Interface edits in a minibinder designed against a Bilophila MoaD/ThiS family protein

The target was a MoaD/ThiS family protein from Bilophila.

Target sequence: MLIEIRRFATLPPHTPENDRLDVAEGTTAGEAMHILNIRSAETLILVNGVHAGPDRILNDGDRLAFVPAAEAANS

Starting binder sequence: SLYVDRIIKKAVKLLAEYVISRVKARKPVSKEEEKKWLEKVEKKLDEIMNSPEHRKQIESWAKTVNEKTLFLLIYAAVDKQLEEMIEELVAQ

A model of the two together, with the target as the first chain:
């Protein structure tokens, strides 16, 4: 199934990175994040604009967004 | 909350300017069109962000994340609507 990937690293005017990921049915948001080598401890997940946990099972055509949690990086 | 009200006002302005800049990158836009479209996009984003579903999510995030992350989450949450508005204006 094809999942649309959006990575929100910084605010506008920067456009989010866009990609597509082909995964097996039953793949979770956390599994997709691991395939993409994105660190789960520092990343928030949205599925179709709604905050989701890593156990959220994905459906074909879902829009998966990753947002960095900013606080830990600068100490 | 008053904090969320302030955040939404800032996010509306930031993202509306972003939408217009994306349209300007794809076609010529007159000063008159730019002003008209910016006002329309600001109004629509304000309505979207203050809708019950979005407002609840933003209020919840405001309790747990800093302002920068909150803006990124709002951006991510309305990303599809931003794309739809860009395409609509480009098509005009």
């Amino acid at each position: 199934m094809l999942i649309e990937i959006r990575r929100f690293a910084t605010l506008p005017p920067h456009t989010p990175e866009n990609d597509r990921l082909d995964v097996a049915e039953g793949t979770t948001a956390g599994e997709a994040m691991h395939i993409l080598n994105i660190r789960s401890a520092e990343t928030l997940i949205l599925v179709n604009g709604v905050h989701a946990g890593p156990d959220r099972i994905l459906n074909d055509g879902d829009r998966l967004a990753f947002v960095p949690a900013a606080e830990a990086a600068n100490s | 909350s008053l904090y969320v009200d302030r955040i939404i006002k800032k996010a509306v302005k930031l993202l509306a300017e972003y939408v217009i800049s994306r349209v300007k990158a794809r076609k010529p836009v007159s000063k008159e069109e730019e002003k008209k479209w910016l006002e329309k996009v600001e109004k629509k984003l304000d309505e979207i962000m203050n809708s019950p579903e979005h407002r609840k999510q933003i209020e919840s995030w405001a309790k747990t994340v800093n302002e920068k992350t909150l803006f990124l989450l709002i951006y991510a949450a309305v990303d599809k609507q931003l794309e739809e508005m860009i395409e609509e204006l480009v098509a005009q």

All structures and outcomes reported here were computed, and none was measured.

Trial 1 introduced Q57I in helix 3 of the binder. From what the model said, this edit likely diminished binding relative to the starting design, the initial baseline. Q57 had hydrogen-bonded to the backbone of target G49 and H51 and rested against target V50, whereas I57 made no lasting contact. Isoleucine has no polar group to offer an exposed backbone, which probably explained the loss. The edit was dropped.

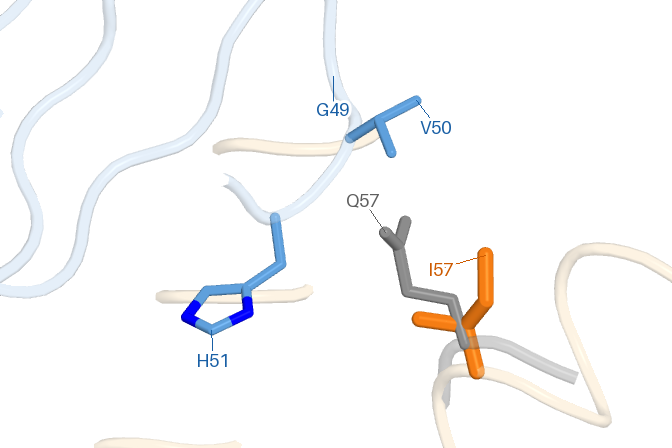
Binder edit Q57I near target G49, V50 and H51, with the old side chain in gray, the new one in orange and target residues in blue. Only one of the repeated predictions is pictured each time, with dashes for its possible hydrogen bonds; some don't hold up in repeat predictions, and the text doesn't count them.

Trial 2 made A76I in helix 4. There was reason to expect that it made binding much weaker. A76 had sat against target F8 and L46, and with isoleucine the binder could not be placed on the target with confidence. A bulky, branched side chain may not have fitted a space that suited a methyl group. A76 was retained.

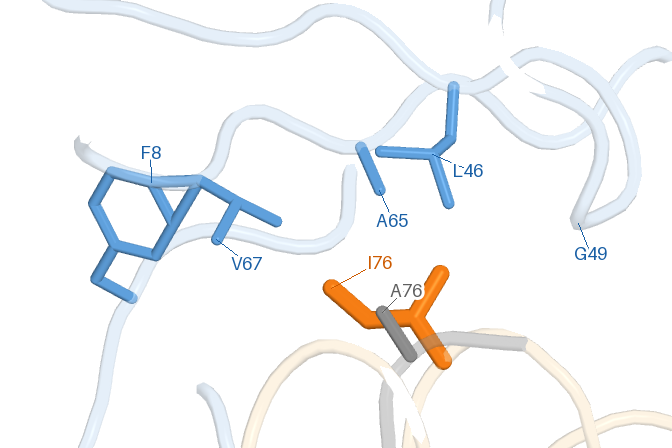
Binder edit A76I with target F8, L46, G49, A65 and V67.

Trial 3 tested Y18F in helix 1. As a result of this edit, predicted affinity was neither appreciably gained nor lost. F18 preserved the tyrosine's contacts with target P12 and P13 and also reached target T15, while binder T69 picked up target A69. Aromatic rings pack well against proline, so the ring probably mattered more than its hydroxyl. The baseline was unchanged.

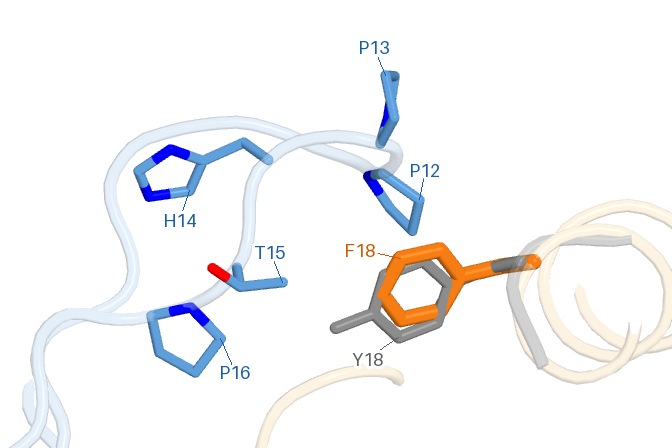
Binder edit Y18F beside target residues P12 to P16.

Trial 4 made R22A, also in helix 1. According to the model, it likely had little effect on binding. R22 had only grazed target T15, and A22 had no stable contact, consistent with a peripheral position. Elsewhere, binder N66 met target A73, and binder E83 lost its salt bridge to target R6 without an evident net cost. The edit was not adopted.

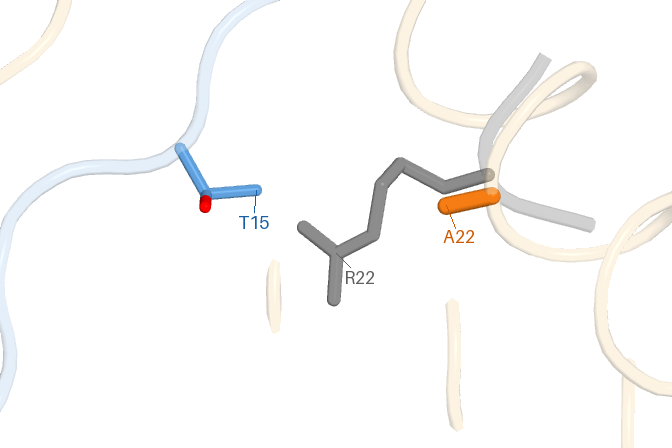
Binder edit R22A with target T15.

Trial 5 combined L72W and A76V in helix 4. The pair was expected to make binding much weaker. L72 had lain against target T10 and L11, and A76 against target F8 and L46, but the edited binder had no reliable bound arrangement. Both edits added bulk to the same helical face. Crowding by valine would agree with the A76I result, although neither edit could be blamed individually. Both were discarded.

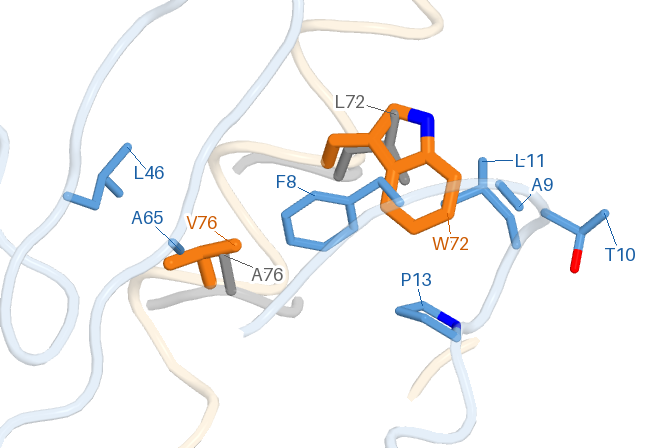
Binder edits L72W and A76V with target F8, A9, T10, L11, L46 and A65.

Trial 6 introduced A77Y in helix 4. With this edit, predicted affinity was lost. A77 had been in marginal contact with target L46 and G49. Y77 settled against G49, but binder Q57 lost its hydrogen bonds to the backbone of target G49 and H51. The ring appeared to displace a more useful interaction than it supplied, and A77 was kept.

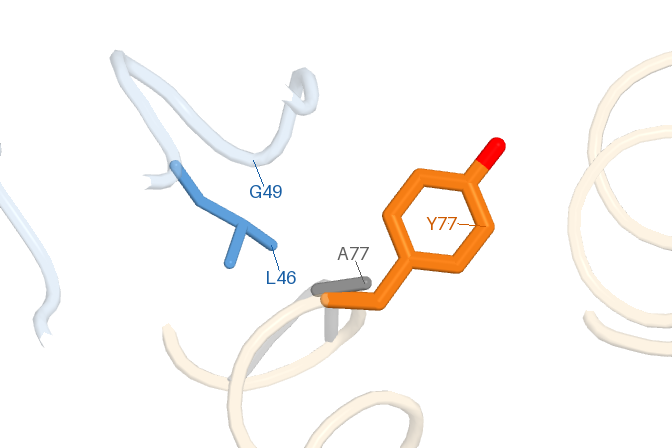
Binder edit A77Y near target L46 and G49.

Trial 7 paired R22S in helix 1 with L72R in helix 4. From what the model said, the pair likely left binding about the same. S22 gave up the faint contact with target T15. R72 lost the leucine's contact with target T10 but kept L11, reached target A9, V67 and P68, and hydrogen-bonded to the A9 backbone. Binder T69 gained target A69, while binder A76 lost target L46. Arginine's flexible stem may have substituted for leucine, with gains and losses cancelling. Neither edit was carried forward.

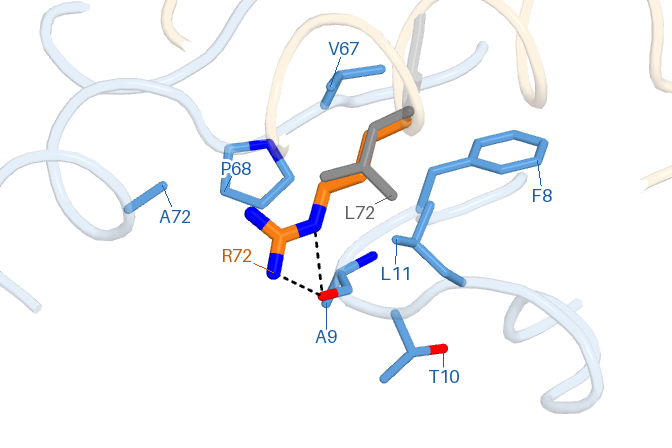
Binder edit L72R with target F8, A9, T10, L11, V67 and P68.

Trial 8 combined L72W and K80D in helix 4. There was reason to expect much weaker binding from these edits. L72 had contacted target T10 and L11, and K80 had lain along target R63, but no credible complex emerged after the changes. Aspartate might in principle have paired with R63, though it is much shorter than lysine. A second poor result involving W72 cast suspicion on its large, rigid ring, without isolating it. The baseline stood.

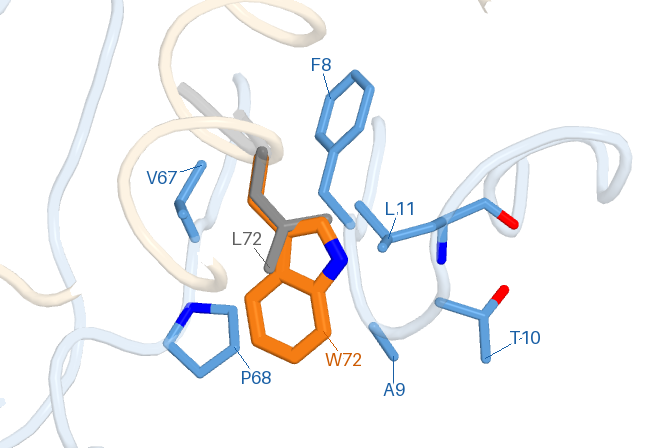
Binder edit L72W with target F8, A9, T10, L11, V67 and P68.

Trial 9 made L73M and Y75E in helix 4. As a result, a large amount of predicted affinity was lost. M73 still touched target L44 but exchanged target V67 for H51. Y75 had packed against target F8, L11 and P12 and hydrogen-bonded to the backbone of target H14, whereas E75 only lay against F8 and H14. Binder Y18 also lost target P12, and binder F71 and L72 lost target L11. A carboxylate was plausibly a poor partner for this nonpolar part of the loop, but M73 may have contributed too. Both edits were dropped.

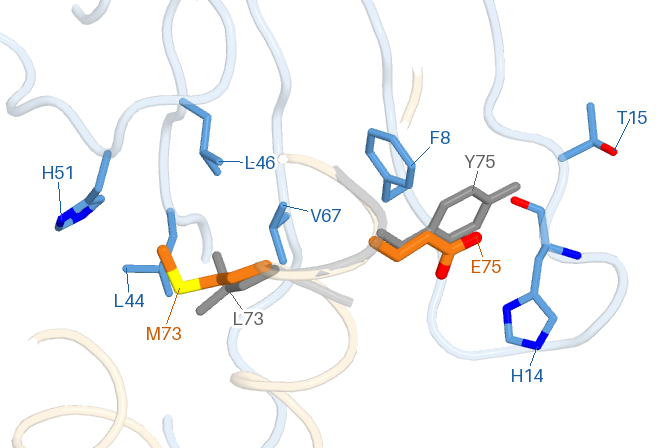
Binder edits Y75E and L73M with target F8, H14, L44, L46, H51 and V67.

Trial 10 tested A77R. The model indicated that it likely diminished binding. Where A77 had merely brushed target L46 and G49, R77 hydrogen-bonded to the G49 backbone, and binder Q57 again lost both of its backbone hydrogen bonds. Since tyrosine and arginine had the same effect despite different chemistry, size was the likely problem. A77 remained.

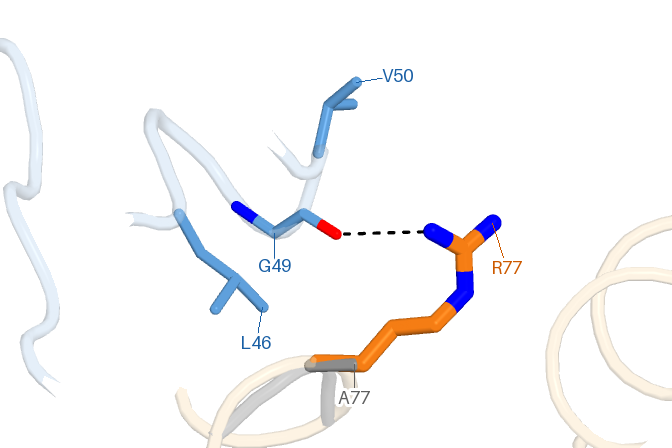
Binder edit A77R near target L46, G49 and V50.

Trial 11 combined K68E and Y75H in helix 4. There was reason to expect that the pair made binding stronger. K68 had made no consistent contact, whereas E68 rested against target L11. H75 kept the tyrosine's contacts with target F8 and P12 but gave up L11 and the hydrogen bond to target H14, and binder F71 also lost L11. A smaller ring may have sufficed at position 75 while E68 covered L11, but the contacts did not clearly explain the gain or assign it to either edit. Both entered the baseline.

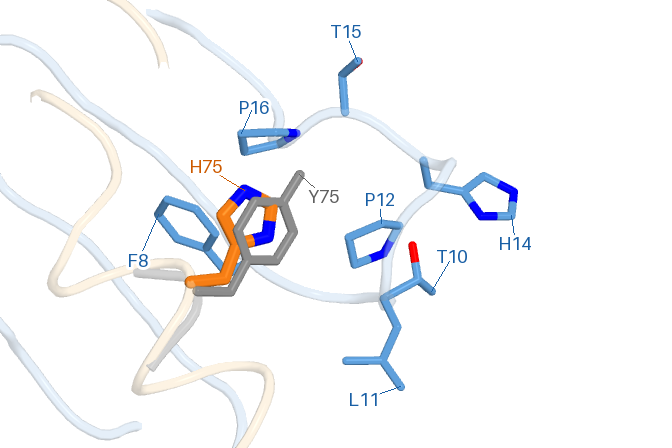
Binder edit Y75H with target F8, T10, L11, P12, H14, T15 and P16.

Trial 12 made L14I in helix 1 of the new baseline. As a result of this edit, modelled affinity was lost. Both leucine and isoleucine lay against target P12, so the contacts offered no explanation. Isoleucine branches closer to the backbone and is somewhat less favorable in a helix, which may have altered the fit. L14 was retained.

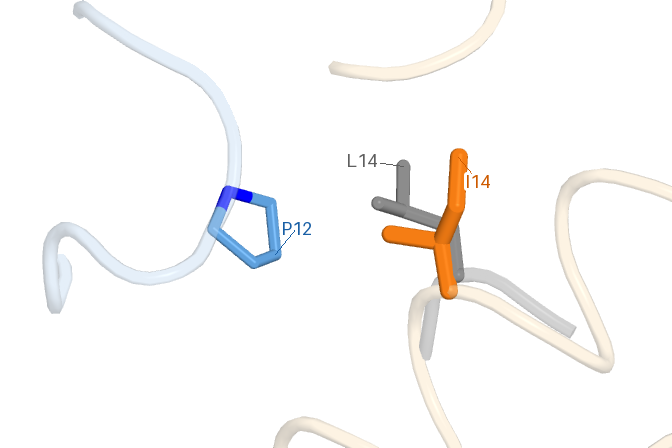
Binder edit L14I against target P12.

Trial 13 introduced E83N in helix 4. From what the model said, it likely weakened binding. E83 had formed salt bridges with target R6 and R63, despite lying near the like charge of target E4. The shorter, neutral N83 hardly reached either arginine. Losing both attractions apparently outweighed any relief from repulsion, and the edit was discarded.

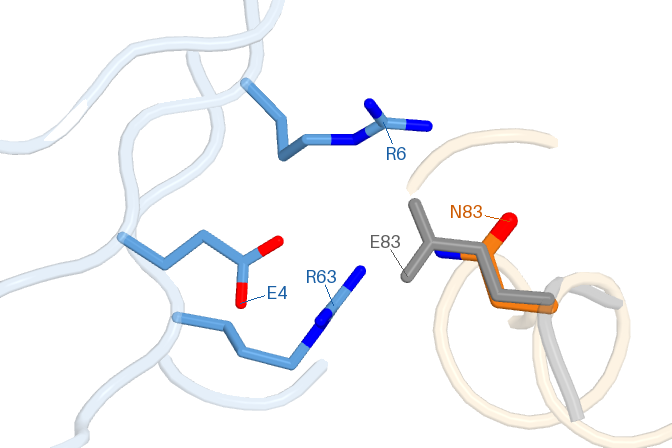
Binder edit E83N with target E4, R6 and R63.

Trial 14 tested A76M. The edit was expected to make binding much weaker. M76 kept the alanine's contacts with target F8 and L46 and added target P16, A65 and V67. Binder L72 gained target F8 and binder H75 gained target P16, but binder L14 and Y18 lost target P12, and L72 lost target T10. The longer side chain seemed to win its contacts by disturbing the fit against the target loop. As with the other enlargements at this position, the edit was not kept.

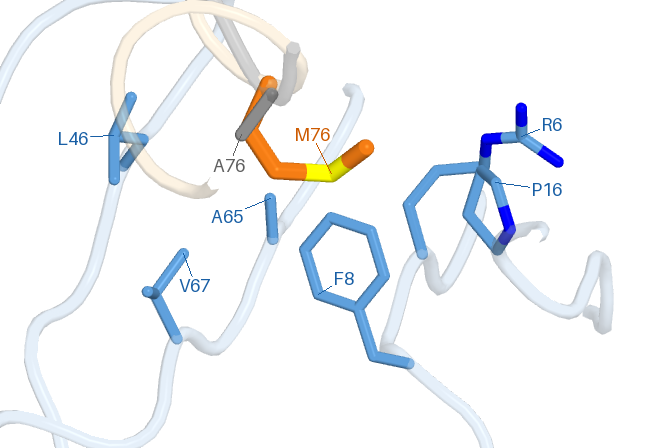
Binder edit A76M with target R6, F8, P16, L46, A65 and V67.

Trial 15 made L72H. With this edit, predicted affinity fell sharply. In the baseline, L72 touched target T10, L11, V67 and P68. H72 contacted target A9, T10 and L11 and hydrogen-bonded to the T10 backbone, but no longer reached V67 or P68. Binder L14, Y18 and H75 all lost target P12, while binder L15 and H75 met target P13 and Y18 met target H14. A rigid ring may have been unable to span this site as leucine and arginine had. L72 stayed.

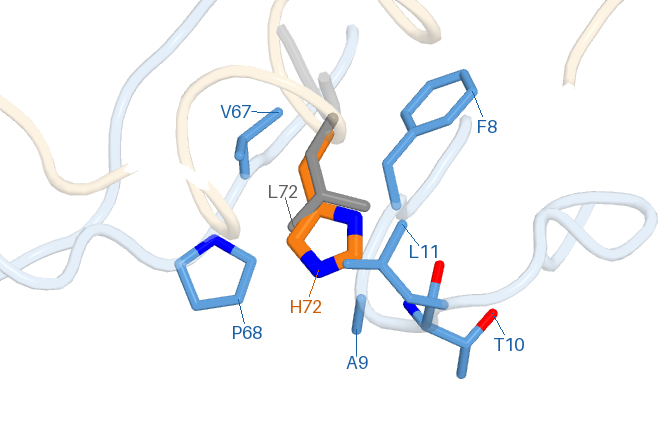
Binder edit L72H with target F8, A9, T10, L11, V67 and P68.

Trial 16 introduced D79W in helix 4. According to the model, it likely diminished binding greatly. D79 had formed salt bridges with target R6 and R63 and touched target F8. W79 lay against all three but could not pair with the charges. Binder E83 also lost its bridge to R63, while binder H75 gained target P16. Nonpolar contact appeared to be a poor substitute for a carboxylate here, and D79 was retained.

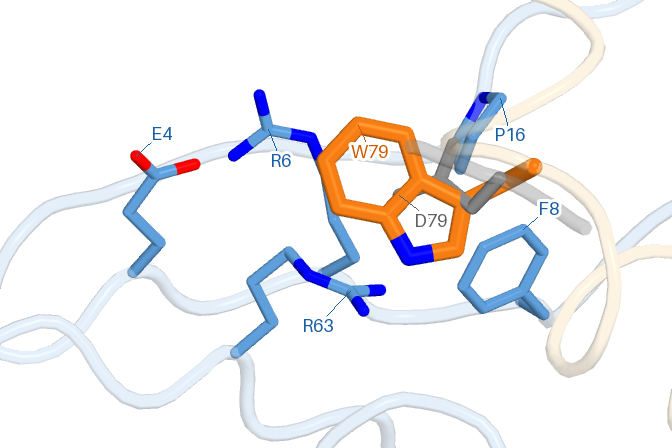
Binder edit D79W with target E4, R6, F8, P16 and R63.

Trial 17 made N66S in the binder loop preceding helix 4. There was reason to expect that it made binding stronger. N66 had no persistent contact in the baseline, and S66 only skimmed target A70. However, binder T69 regained a hydrogen bond to the A70 backbone that had been present in the starting design, while binder E83 lost its bridge to target R63. Serine often caps the start of a helix and may have helped position T69, making the benefit indirect. The edit was carried forward.

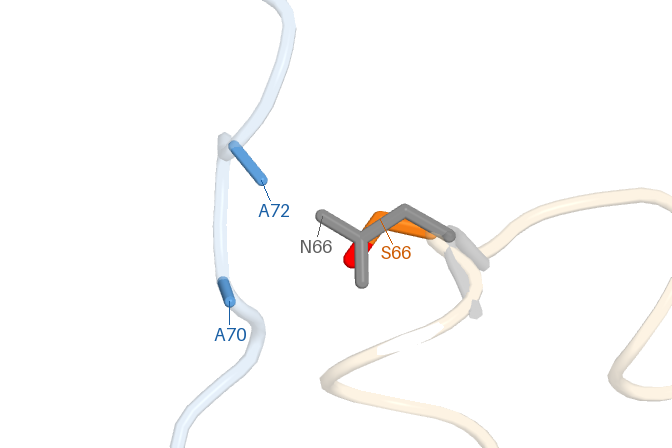
Binder edit N66S near target A70 and A72.

The best design carried N66S, K68E and Y75H. Its interface was modelled with confidence, and it was predicted to bind far better than the starting design.

Final binder sequence: SLYVDRIIKKAVKLLAEYVISRVKARKPVSKEEEKKWLEKVEKKLDEIMNSPEHRKQIESWAKTVSEETLFLLIHAAVDKQLEEMIEELVAQ

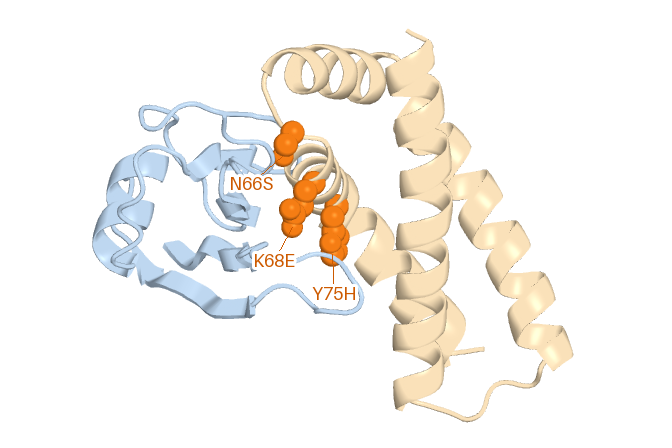
The final complex, with the target in pale blue, the binder in pale orange and side chains that differ from the start as orange spheres.

Overall, the predictions favored a closely fitting helix 4 with small or aliphatic side chains at its center. Binder A76 suited the space beside target F8 and L46, and L73 covered target L44 and V67. L72 linked the target's A9 to L11 segment with V67 and P68; arginine was tolerated there alongside R22S, whereas every design with a ring at that position fared much worse. Target P12 was enclosed by binder L14 and the rings of Y18 and H75, with phenylalanine also acceptable at position 18. H75 was favored together with E68, which lay against target L11.

Around this center, the predictions favored acidic binder residues at 79 and 83, facing target R6 and R63, and polar side chains able to bond to the target backbone: Q57 to G49 and H51, and T69 to A70, apparently helped by S66. Binder W61 and K80 also contacted the target, but neither was tested alone, and position 22 mattered little. The changes to avoid were enlarging binder A76 or A77, placing a ring at 72, removing the charge at 79 or 83, and substituting isoleucine at 14 or 57. Added contacts did not improve predicted binding when they came at the expense of the packing around target P12 or the hydrogen bonds of binder Q57.